The starting design is a 69-residue minibinder with a loose N-terminal segment, one strand and two helices. Its target is a DUF6848 domain-containing protein from Eubacteriales, possibly just one domain of it, and at the outset the binder has no reliably modelled position on that surface. Every structure and outcome here is a computational prediction, and none comes from an experiment.

Target: MEQNKKAATKLEELREAYKSTGKKVYEVTITIEEDDESKKELGFIFRKPNTASYDRYMKMASASSTKAIRTFIQDNIVPEQEEELRDVVEEYPASAISIGEKLLYMLGLSKATSVKKL

Starting design: SEEDEDGFFSFTFTYNARPTSPEEFLQEFMRQEAEMIKEHEGASDEQIEAYWEQNRPQYQEYFEELLAQ

A model of the two together, with the target as the first chain:
């Protein structure tokens, strides 16, 4: 309860700081449900990827899609949340796939983005 | 998720930490992705089924790779 309150307050401050800069950022919010009575709500703010980050993702994806997407989200997380994202991915490895696919979707790079072409 | 005038863009989804098999992770992931695609792309159930038919093997490989560690 108290930890979730502190995390929500810090996220709100970070969100406002990035909104005030006018730079385009992307927020992914996840809720991790450990059981019916316990859940964590986490928010991660990402910068728009540069060309080097896209190139790295594409090259790594041919060898390991899991490693590529973990690297991609870590490349683009805002500096204030680098450690928090790393810790969450280490504890909940599947979250990296979920977070990364949402980020890719917002950027128009997800396989889901092509649904309307089918 | 919502797009606003300041360029701030947000998605919210639920990640279920309890599933212990690749099939359980895949099913929950597909459920959330289908809801997102319907909501944001206006896709029909038929289009969503076609999408998953094409992509199920790759996503299953993702989750099997993760759980094999």
């Amino acid at each position: 309860m108290e930890q979730n309150k502190k995390a929500a307050t810090k996220l709100e401050e970070l969100r406002e700081a990035y909104k005030s800069t006018g730079k385009k950022v992307y927020e992914v919010t996840i809720t991790i449900e450990e059981d019916d009575e316990s859940k964590k709500e986490l928010g991660f703010i990402f910068r728009k990827p540069n060309t080097a980050s896209y190139d790295r993702y594409m090259k790594m994806a041919s060898a390991s899609s899991t490693k590529a997407i973990r690297t991609f989200i870590q490349d683009n997380i805002v500096p204030e949340q680098e450690e928090e994202l790393r810790d969450v991915v280490e504890e909940y490895p599947a979250s990296a796939i979920s977070i990364g696919e949402k980020l890719l979707y917002m950027l128009g790079l997800s396989k889901a983005t092509s649904v309307k072409k089918l | 998720s919502e797009e606003d005038e300041d360029g701030f863009f947000s998605f919210t989804f639920t990640y279920n930490a309890r599933p212990t098999s690749p099939e359980e992770f895949l099913q929950e992931f597909m459920r959330q992705e289908a809801e997102m695609i319907k909501e944001h792309e206006g896709a029909s159930d038929e289009q969503i089924e076609a999408y998953w038919e094409q992509n199920r093997p790759q996503y299953q490989e993702y989750f099997e790779e993760l759980l094999a560690q």

Each mutant is built on the best design so far and compared with it. All mutations are in the binder.

## Mutant 1: E33D, H40R, Y62F

What happens when the first helix takes E33D and H40R, and the second takes Y62F? None of these residues has a known partner yet.

Result: Predicted affinity falls, and the starting design stays. This mutant has no dependable pose either, so contacts cannot explain the drop.

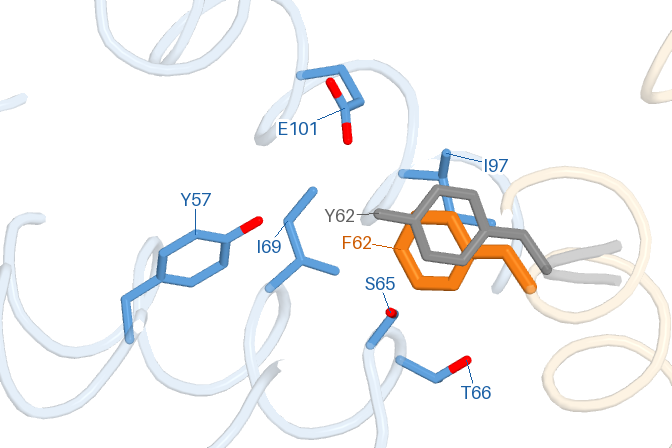
Y62F near target S65, T66 and I97, with the old side chain in gray, the new one in orange and target residues in blue. In every panel, a dashed line is a polar contact in that particular model; only those that persist from model to model count as bonds in the text.

## Mutant 2: F11M, Y62Q

How does the unplaced binder respond to replacing two aromatics, with F11M in the strand and Y62Q in the second helix?

Result: Predicted affinity rises sharply, a defined pose appears, and both mutations are kept. M11 pairs its backbone with target E27 and T29, extending the target's sheet, while its side chain rests on K102, Y105 and M106. Q62 hydrogen-bonds with target S65 and T66 and lies against I97. Flexible side chains may fit where rigid rings did not, though either change could be responsible.

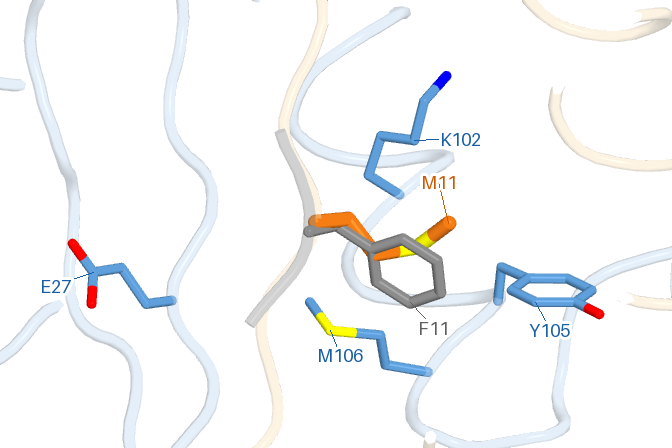
F11M with target E27, K102, Y105 and M106.

## Mutant 3: F13W, F63V

In the strand, F13 nestles among target V28, I30, S98, I99 and K102. On the second helix, F63 covers target A94 and I97. What do the larger F13W and smaller F63V do together?

Result: The mutant is a far poorer predicted binder and loses its defined pose. Tryptophan may crowd one site, valine may underfill the other, or both.

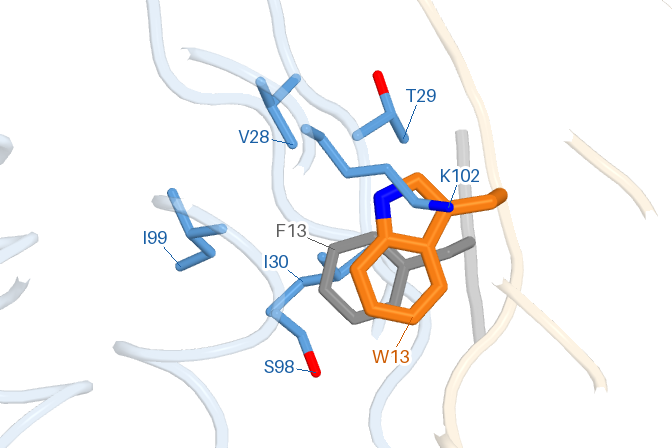
F13W with target V28, I30, S98, I99 and K102.

## Mutant 4: T12D, Y51I

Strand residue T12 touches target T29, and Y51 on the second helix spreads across target K111, A112, V115 and L118. What follows from T12D and Y51I?

Result: The pair is predicted to destabilize the complex. D12 still meets target T29, but I51 reaches only V115. Losing the ring's broad coverage is a plausible cause, although the new charge could also matter.

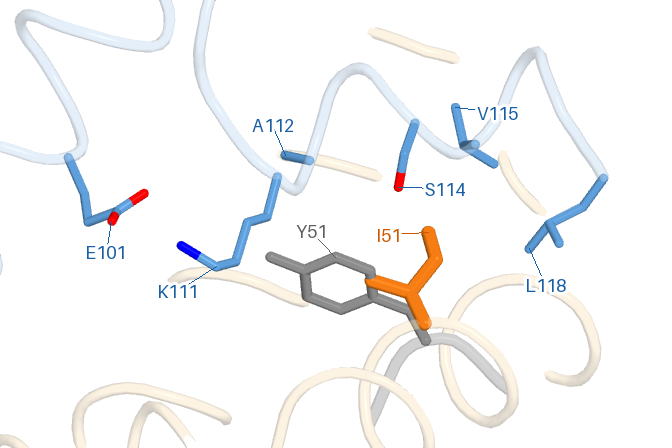
Y51I with target K111, A112, V115 and L118.

## Mutant 5: F29K

F29, on the first helix, leans on target I97 and E101. How does F29K, a positive charge beside that glutamate, fare?

Result: Predicted affinity falls steeply, and the binder can no longer be placed with confidence. This single mutation suggests that the ring's nonpolar bulk, perhaps also supporting the binder's own fold, is worth more than a possible salt bridge.

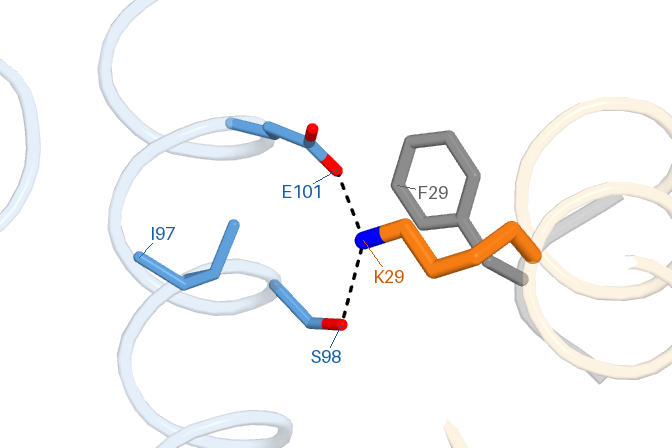
F29K with target I97, S98 and E101.

## Mutant 6: F9P, L66A

Just before the strand, F9 touches target K24 and Y26 and pairs its backbone with V25 and E27. L66, on the second helix, meets target T66, P93, A94 and I97. What is the effect of F9P and L66A?

Result: This is a better predicted binder, and both mutations carry forward. P9 retains target Y26 and the backbone bond to E27, while A66 only grazes the old partners. The thinner contacts do not explain the gain, though proline might stiffen the entry to the strand.

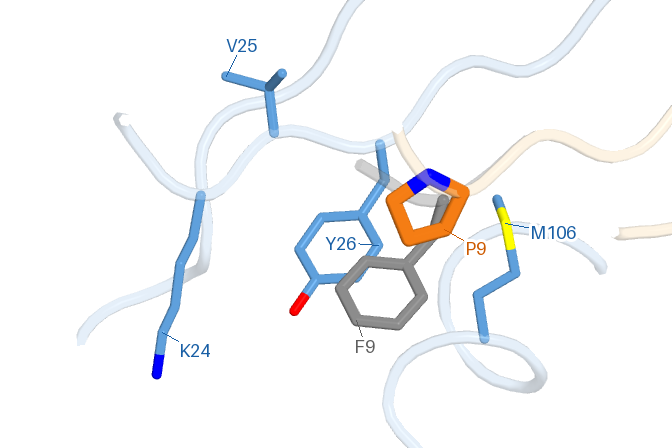
F9P with target K24, V25, Y26 and M106.

## Mutant 7: E2F

E2, near the N-terminus, has no lasting contact with the target. What does an aromatic ring do here, in E2F?

Result: The mutation is predicted to stabilize the complex and joins the best design so far. F2 settles on target Y105 and M106, which binder M11 also touches. It probably helps by burying more of that hydrophobic patch.

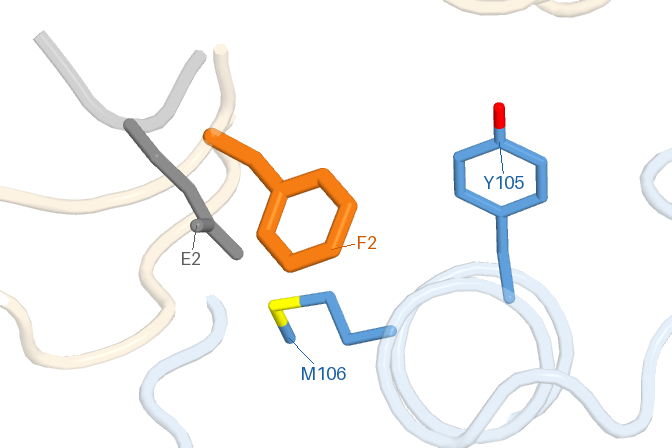
E2F with target Y105 and M106.

## Mutant 8: F8L, F13Y, F29Y

Loop residue F8 touches target K19 and V25, F13 occupies its hydrophobic site, and F29 now rests on target S98 and E101. How does F8L fare alongside two added hydroxyls, F13Y and F29Y?

Result: Predicted affinity falls. L8 reaches more of the target, but Y13 loses target V28, I30 and I99, and Y29 keeps only E101. Binder D4 and D6 also lose their salt bridges to target K19. A hydroxyl may be unwelcome in the greasy site at 13, though the mutations are not separated.

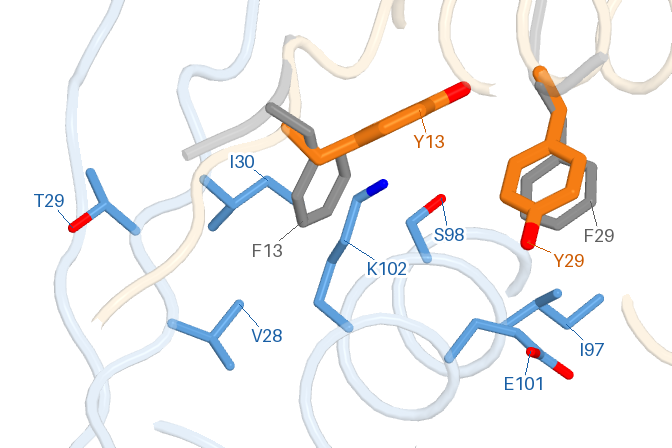
F13Y and F29Y with target V28, I30, S98, E101 and K102.

## Mutant 9: N16D

At the end of the strand, N16 just brushes target E33. Does the negative charge of N16D matter?

Result: Predicted affinity is essentially unchanged, and the mutation is not adopted here. D16 hardly meets target E33 either, which may be why the like charges cost so little.

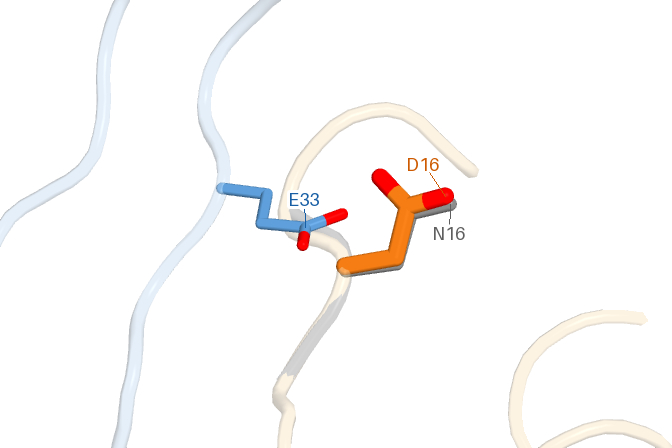
N16D with target E33.

## Mutant 10: M11L, E41F

M11 lies against target K102, Y105 and M106, and E41 on the first helix hydrogen-bonds to that same Y105. What comes of M11L with E41F?

Result: The mutant is about as good a predicted binder, so the best design so far stands. L11 keeps the strand pairing but loses target Y105. F41 trades the hydrogen bond for packing across target Y105, A112 and T113. Both changes may be tolerated, or they may cancel.

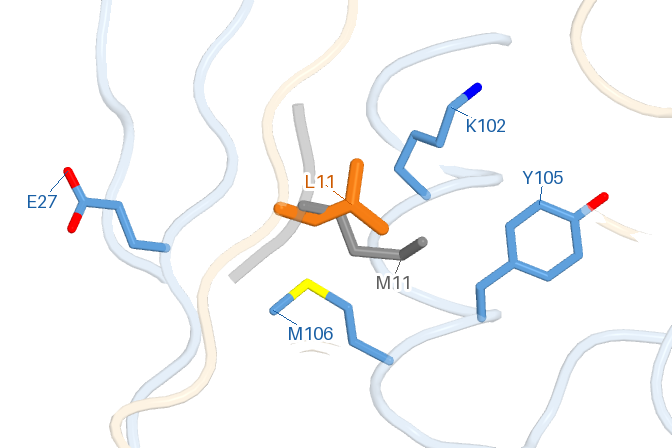
M11L with target E27, K102, Y105 and M106.

## Mutant 11: P9Y, Q32Y, Q58H

P9 now touches target K24, Y26 and M106. Q32, on the first helix, skims target K102, and Q58, on the second, hydrogen-bonds to target K111. What do P9Y, Q32Y and Q58H bring?

Result: The set is predicted to destabilize the complex. Y9 adds a backbone bond to target V25 but packs only against Y26, Y32 finds no steady partner, and H58 touches target K111 without a hydrogen bond. The salt bridges from binder D4 and D6 to target K19 disappear, so a shifted loop may contribute.

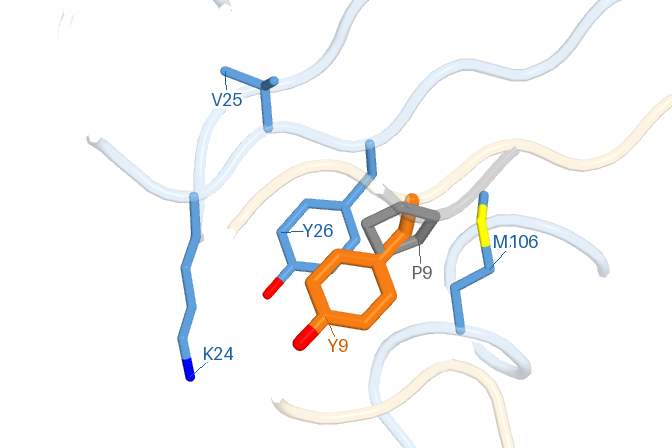
P9Y with target K24, V25, Y26 and M106.

## Mutant 12: F8Y, N16D, F25H

F8 rests on target K19 and V25, N16 grazes target E33, and F25 on the first helix touches target A94. How do F8Y, N16D and F25H work together?

Result: Predicted affinity rises, and all three are kept. Y8 extends to target R15 and hydrogen-bonds to E27, while binder E3 gains a salt bridge to target K24. D16 and H25 keep their predecessors' contacts. N16D made little difference alone, and a better anchored loop is a plausible but unproven explanation.

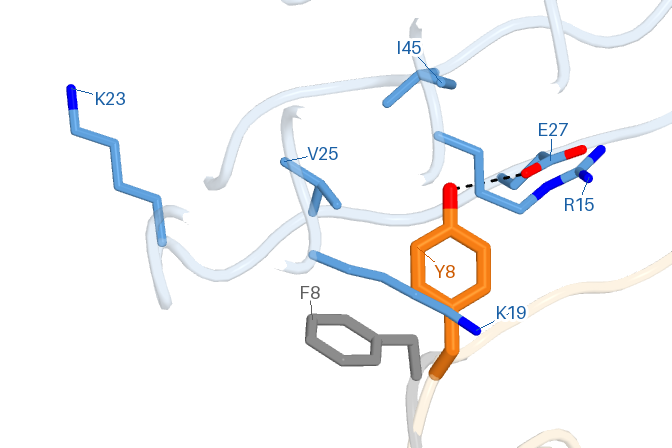
F8Y with target R15, K19, V25 and E27.

## Mutant 13: M11Q, H40M, Q62W

M11 and first-helix residue H40 both touch target Y105, while Q62 sits against target S65 and I97. What happens with M11Q, H40M and Q62W?

Result: The mutant is a poorer predicted binder. M40 keeps target Y105, and W62 spreads onto target I69 and hydrogen-bonds to S65. Q11 loses target Y105, but so did leucine with no net penalty, so the amide's polarity is a likelier liability than that lost contact. The other mutations may share the cost.

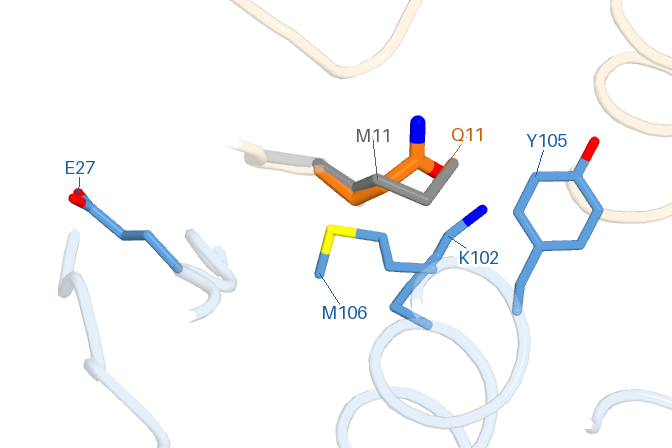
M11Q with target E27, K102, Y105 and M106.

## Mutant 14: M11K, T14L

Along the strand, M11 faces target K102, Y105 and M106, and T14 touches target E33. What is the effect of M11K and T14L?

Result: These mutations are predicted to destabilize the complex severely, leaving no reliable pose. Lysine would put a charge on a hydrophobic patch beside the positive target K102. That fits the results with leucine and glutamine, though T14L could also contribute.

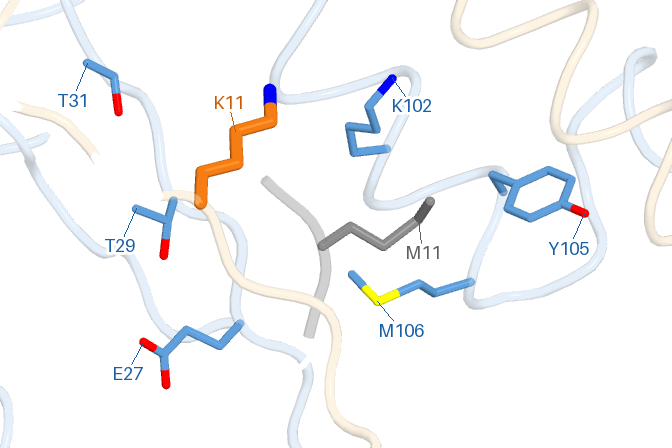
M11K, laid onto the earlier design's pose, with target K102, Y105 and M106.

## Mutant 15: T12S, I37L, Q58N

T12 touches target T29, I37 on the first helix meets target A112 and V115, and Q58 hydrogen-bonds to target K111. Do the conservative swaps T12S, I37L and Q58N make a difference?

Result: They give a better predicted binder, which becomes the best design so far. S12 and L37 keep the same partners, while N58 gives up target K111 and barely reaches S65. Binder S10 picks up target E27, and binder A50 picks up target L118. The contacts offer no clear cause for the gain.

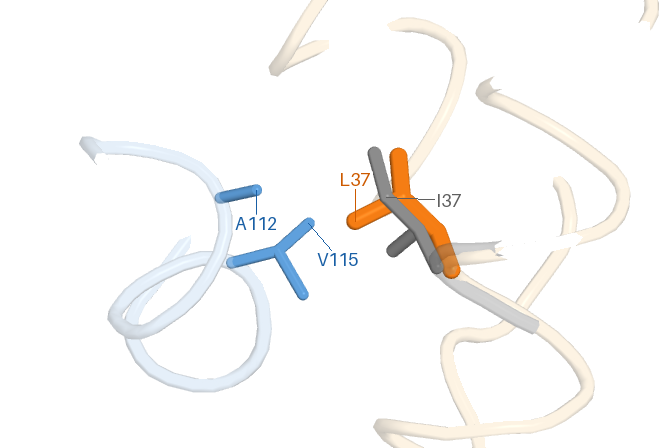
I37L with target A112 and V115.

## Mutant 16: L37F, N55Q, Q62D

L37 packs against target A112 and V115. On the second helix, N55 grazes target K111, and Q62 lies on target S65 and I97. How do L37F, N55Q and Q62D fare?

Result: Predicted affinity falls a long way. F37 loses target V115, and Q55 remains marginal. D62 hydrogen-bonds to target T66 but leaves S65 and I97 behind. The ring may fit poorly at 37, and aspartate may be too short or too charged for 62.

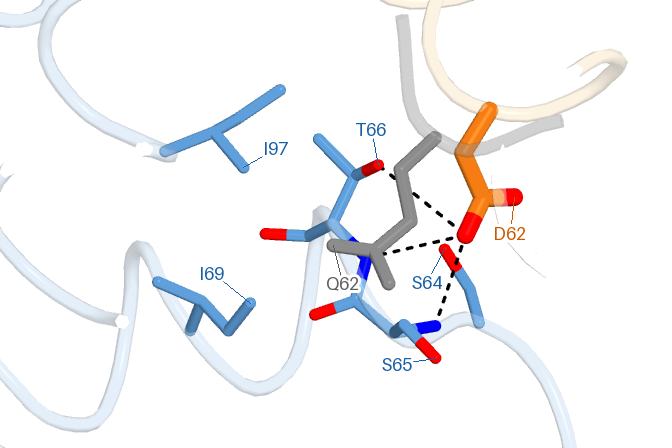
Q62D with target S65, T66 and I97.

## Mutant 17: E65L

Near the end of the second helix, E65 hydrogen-bonds to target S64 and T66. What does the nonpolar E65L change?

Result: Predicted affinity holds level, and E65 stays. L65 still touches target T66 without those bonds, and binder N58 gains one to target S65. The original bonds may add little, as is common where water competes for them.

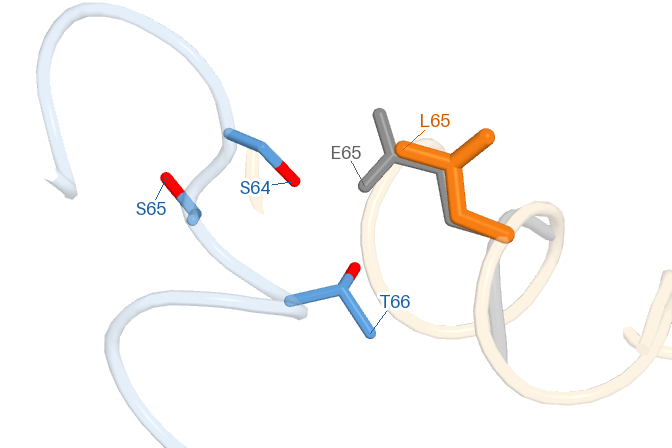
E65L with target S64, S65 and T66.

## Mutant 18: S12Q, A17M, Y59L

S12 touches target T29, A17 just past the strand meets target E34 and Y92, and Y59 on the second helix hydrogen-bonds to target E101. What follows from S12Q, A17M and Y59L?

Result: The combination is a poorer predicted binder. Q12 keeps target T29 and M17 trades target E34 for I32, but L59 has no steady partner. Binder Y15 also slips off target Y92, A94 and S95. Either that displacement or the missing hydrogen bond could account for the decline.

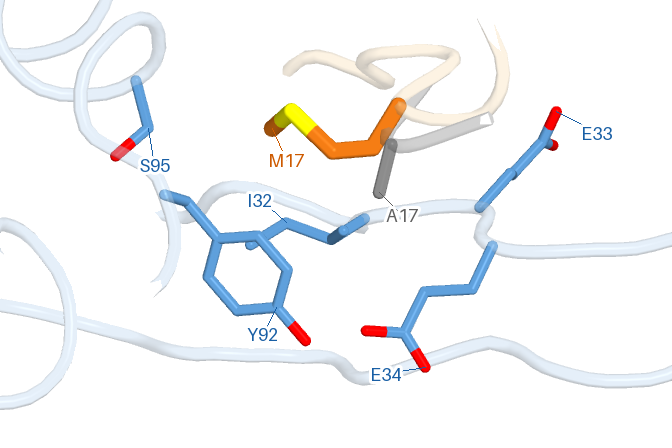
A17M with target I32, E33, E34 and Y92.

## Mutant 19: E33T, H40N, E41L

On the first helix, binder E33 forms a salt bridge with target K102 but sits near the like-charged target E101. H40 touches target Y105, and E41 hydrogen-bonds to it. What do E33T, H40N and E41L do?

Result: The predicted stability of the complex barely moves, and the mutations are left out. T33 has no steady target contact, N40 only brushes target Y105, and L41 packs against target Y105 and V115. Removing an attraction and a repulsion together may roughly balance.

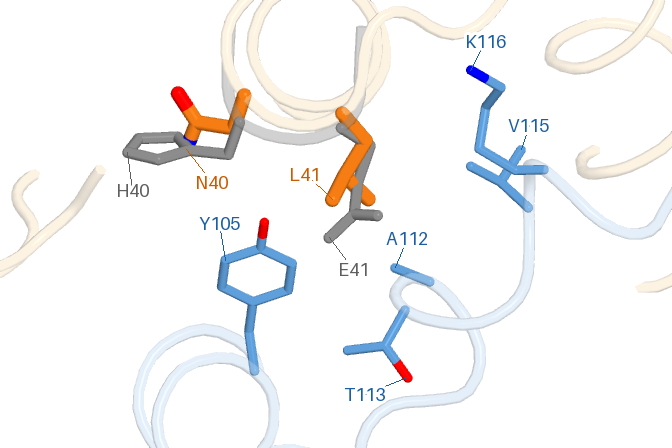
E41L and H40N with target Y105, T113 and V115.

## What this target wants

The best design overall is mutant 15, a far better predicted binder than the start, with a confidently modelled interface. It carries E2F, F8Y, F9P, F11M, T12S, N16D, F25H, I37L, Q58N, Y62Q and L66A.

Final design: SFEDEDGYPSMSFTYDARPTSPEEHLQEFMRQEAEMLKEHEGASDEQIEAYWEQNRPNYQEQFEEALAQ

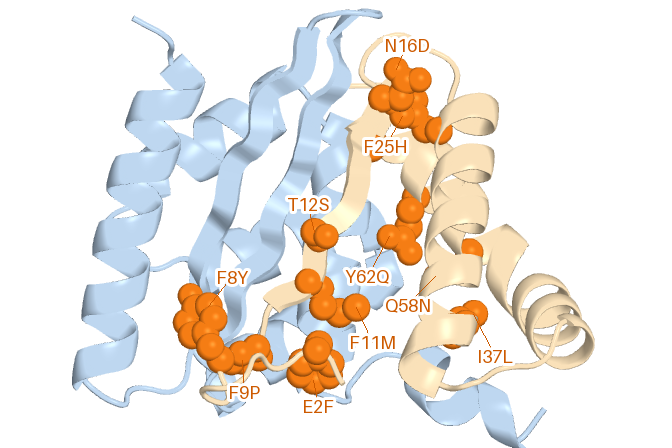
The final complex, with the target in pale blue, the binder in pale orange and side chains that differ from the start as orange spheres.

The predictions favor a binder whose strand pairs with the target's sheet from E27 to E33 and lays nonpolar side chains against the neighboring helix. That means methionine or perhaps leucine at binder position 11 and phenylalanine at 13, with Y15 covering target Y92, A94 and S95. The clearest single-mutation evidence supports phenylalanine at 2, on target Y105 and M106, and phenylalanine over lysine at 29.

Evidence from combined mutations favors Y8 and P9 in the loop, where acidic residues pair with target K19 and K24. On the helices, it favors aliphatic L37 and aromatic Y51 around target A112 and V115, Y59 bonded to target E101, and Q62 and F63 beside target I97. Binder positions 16 and 65, and probably 33, 40 and 41, allow more freedom.

The predictions argue against lysine at 29 and, less directly, against polar or charged residues at 11, larger rings at 13, smaller side chains at 51 and 63, and phenylalanine at 37 combined with aspartate at 62. Extra contacts alone do not ensure higher predicted affinity, which seems to depend more on how well each side chain suits its site.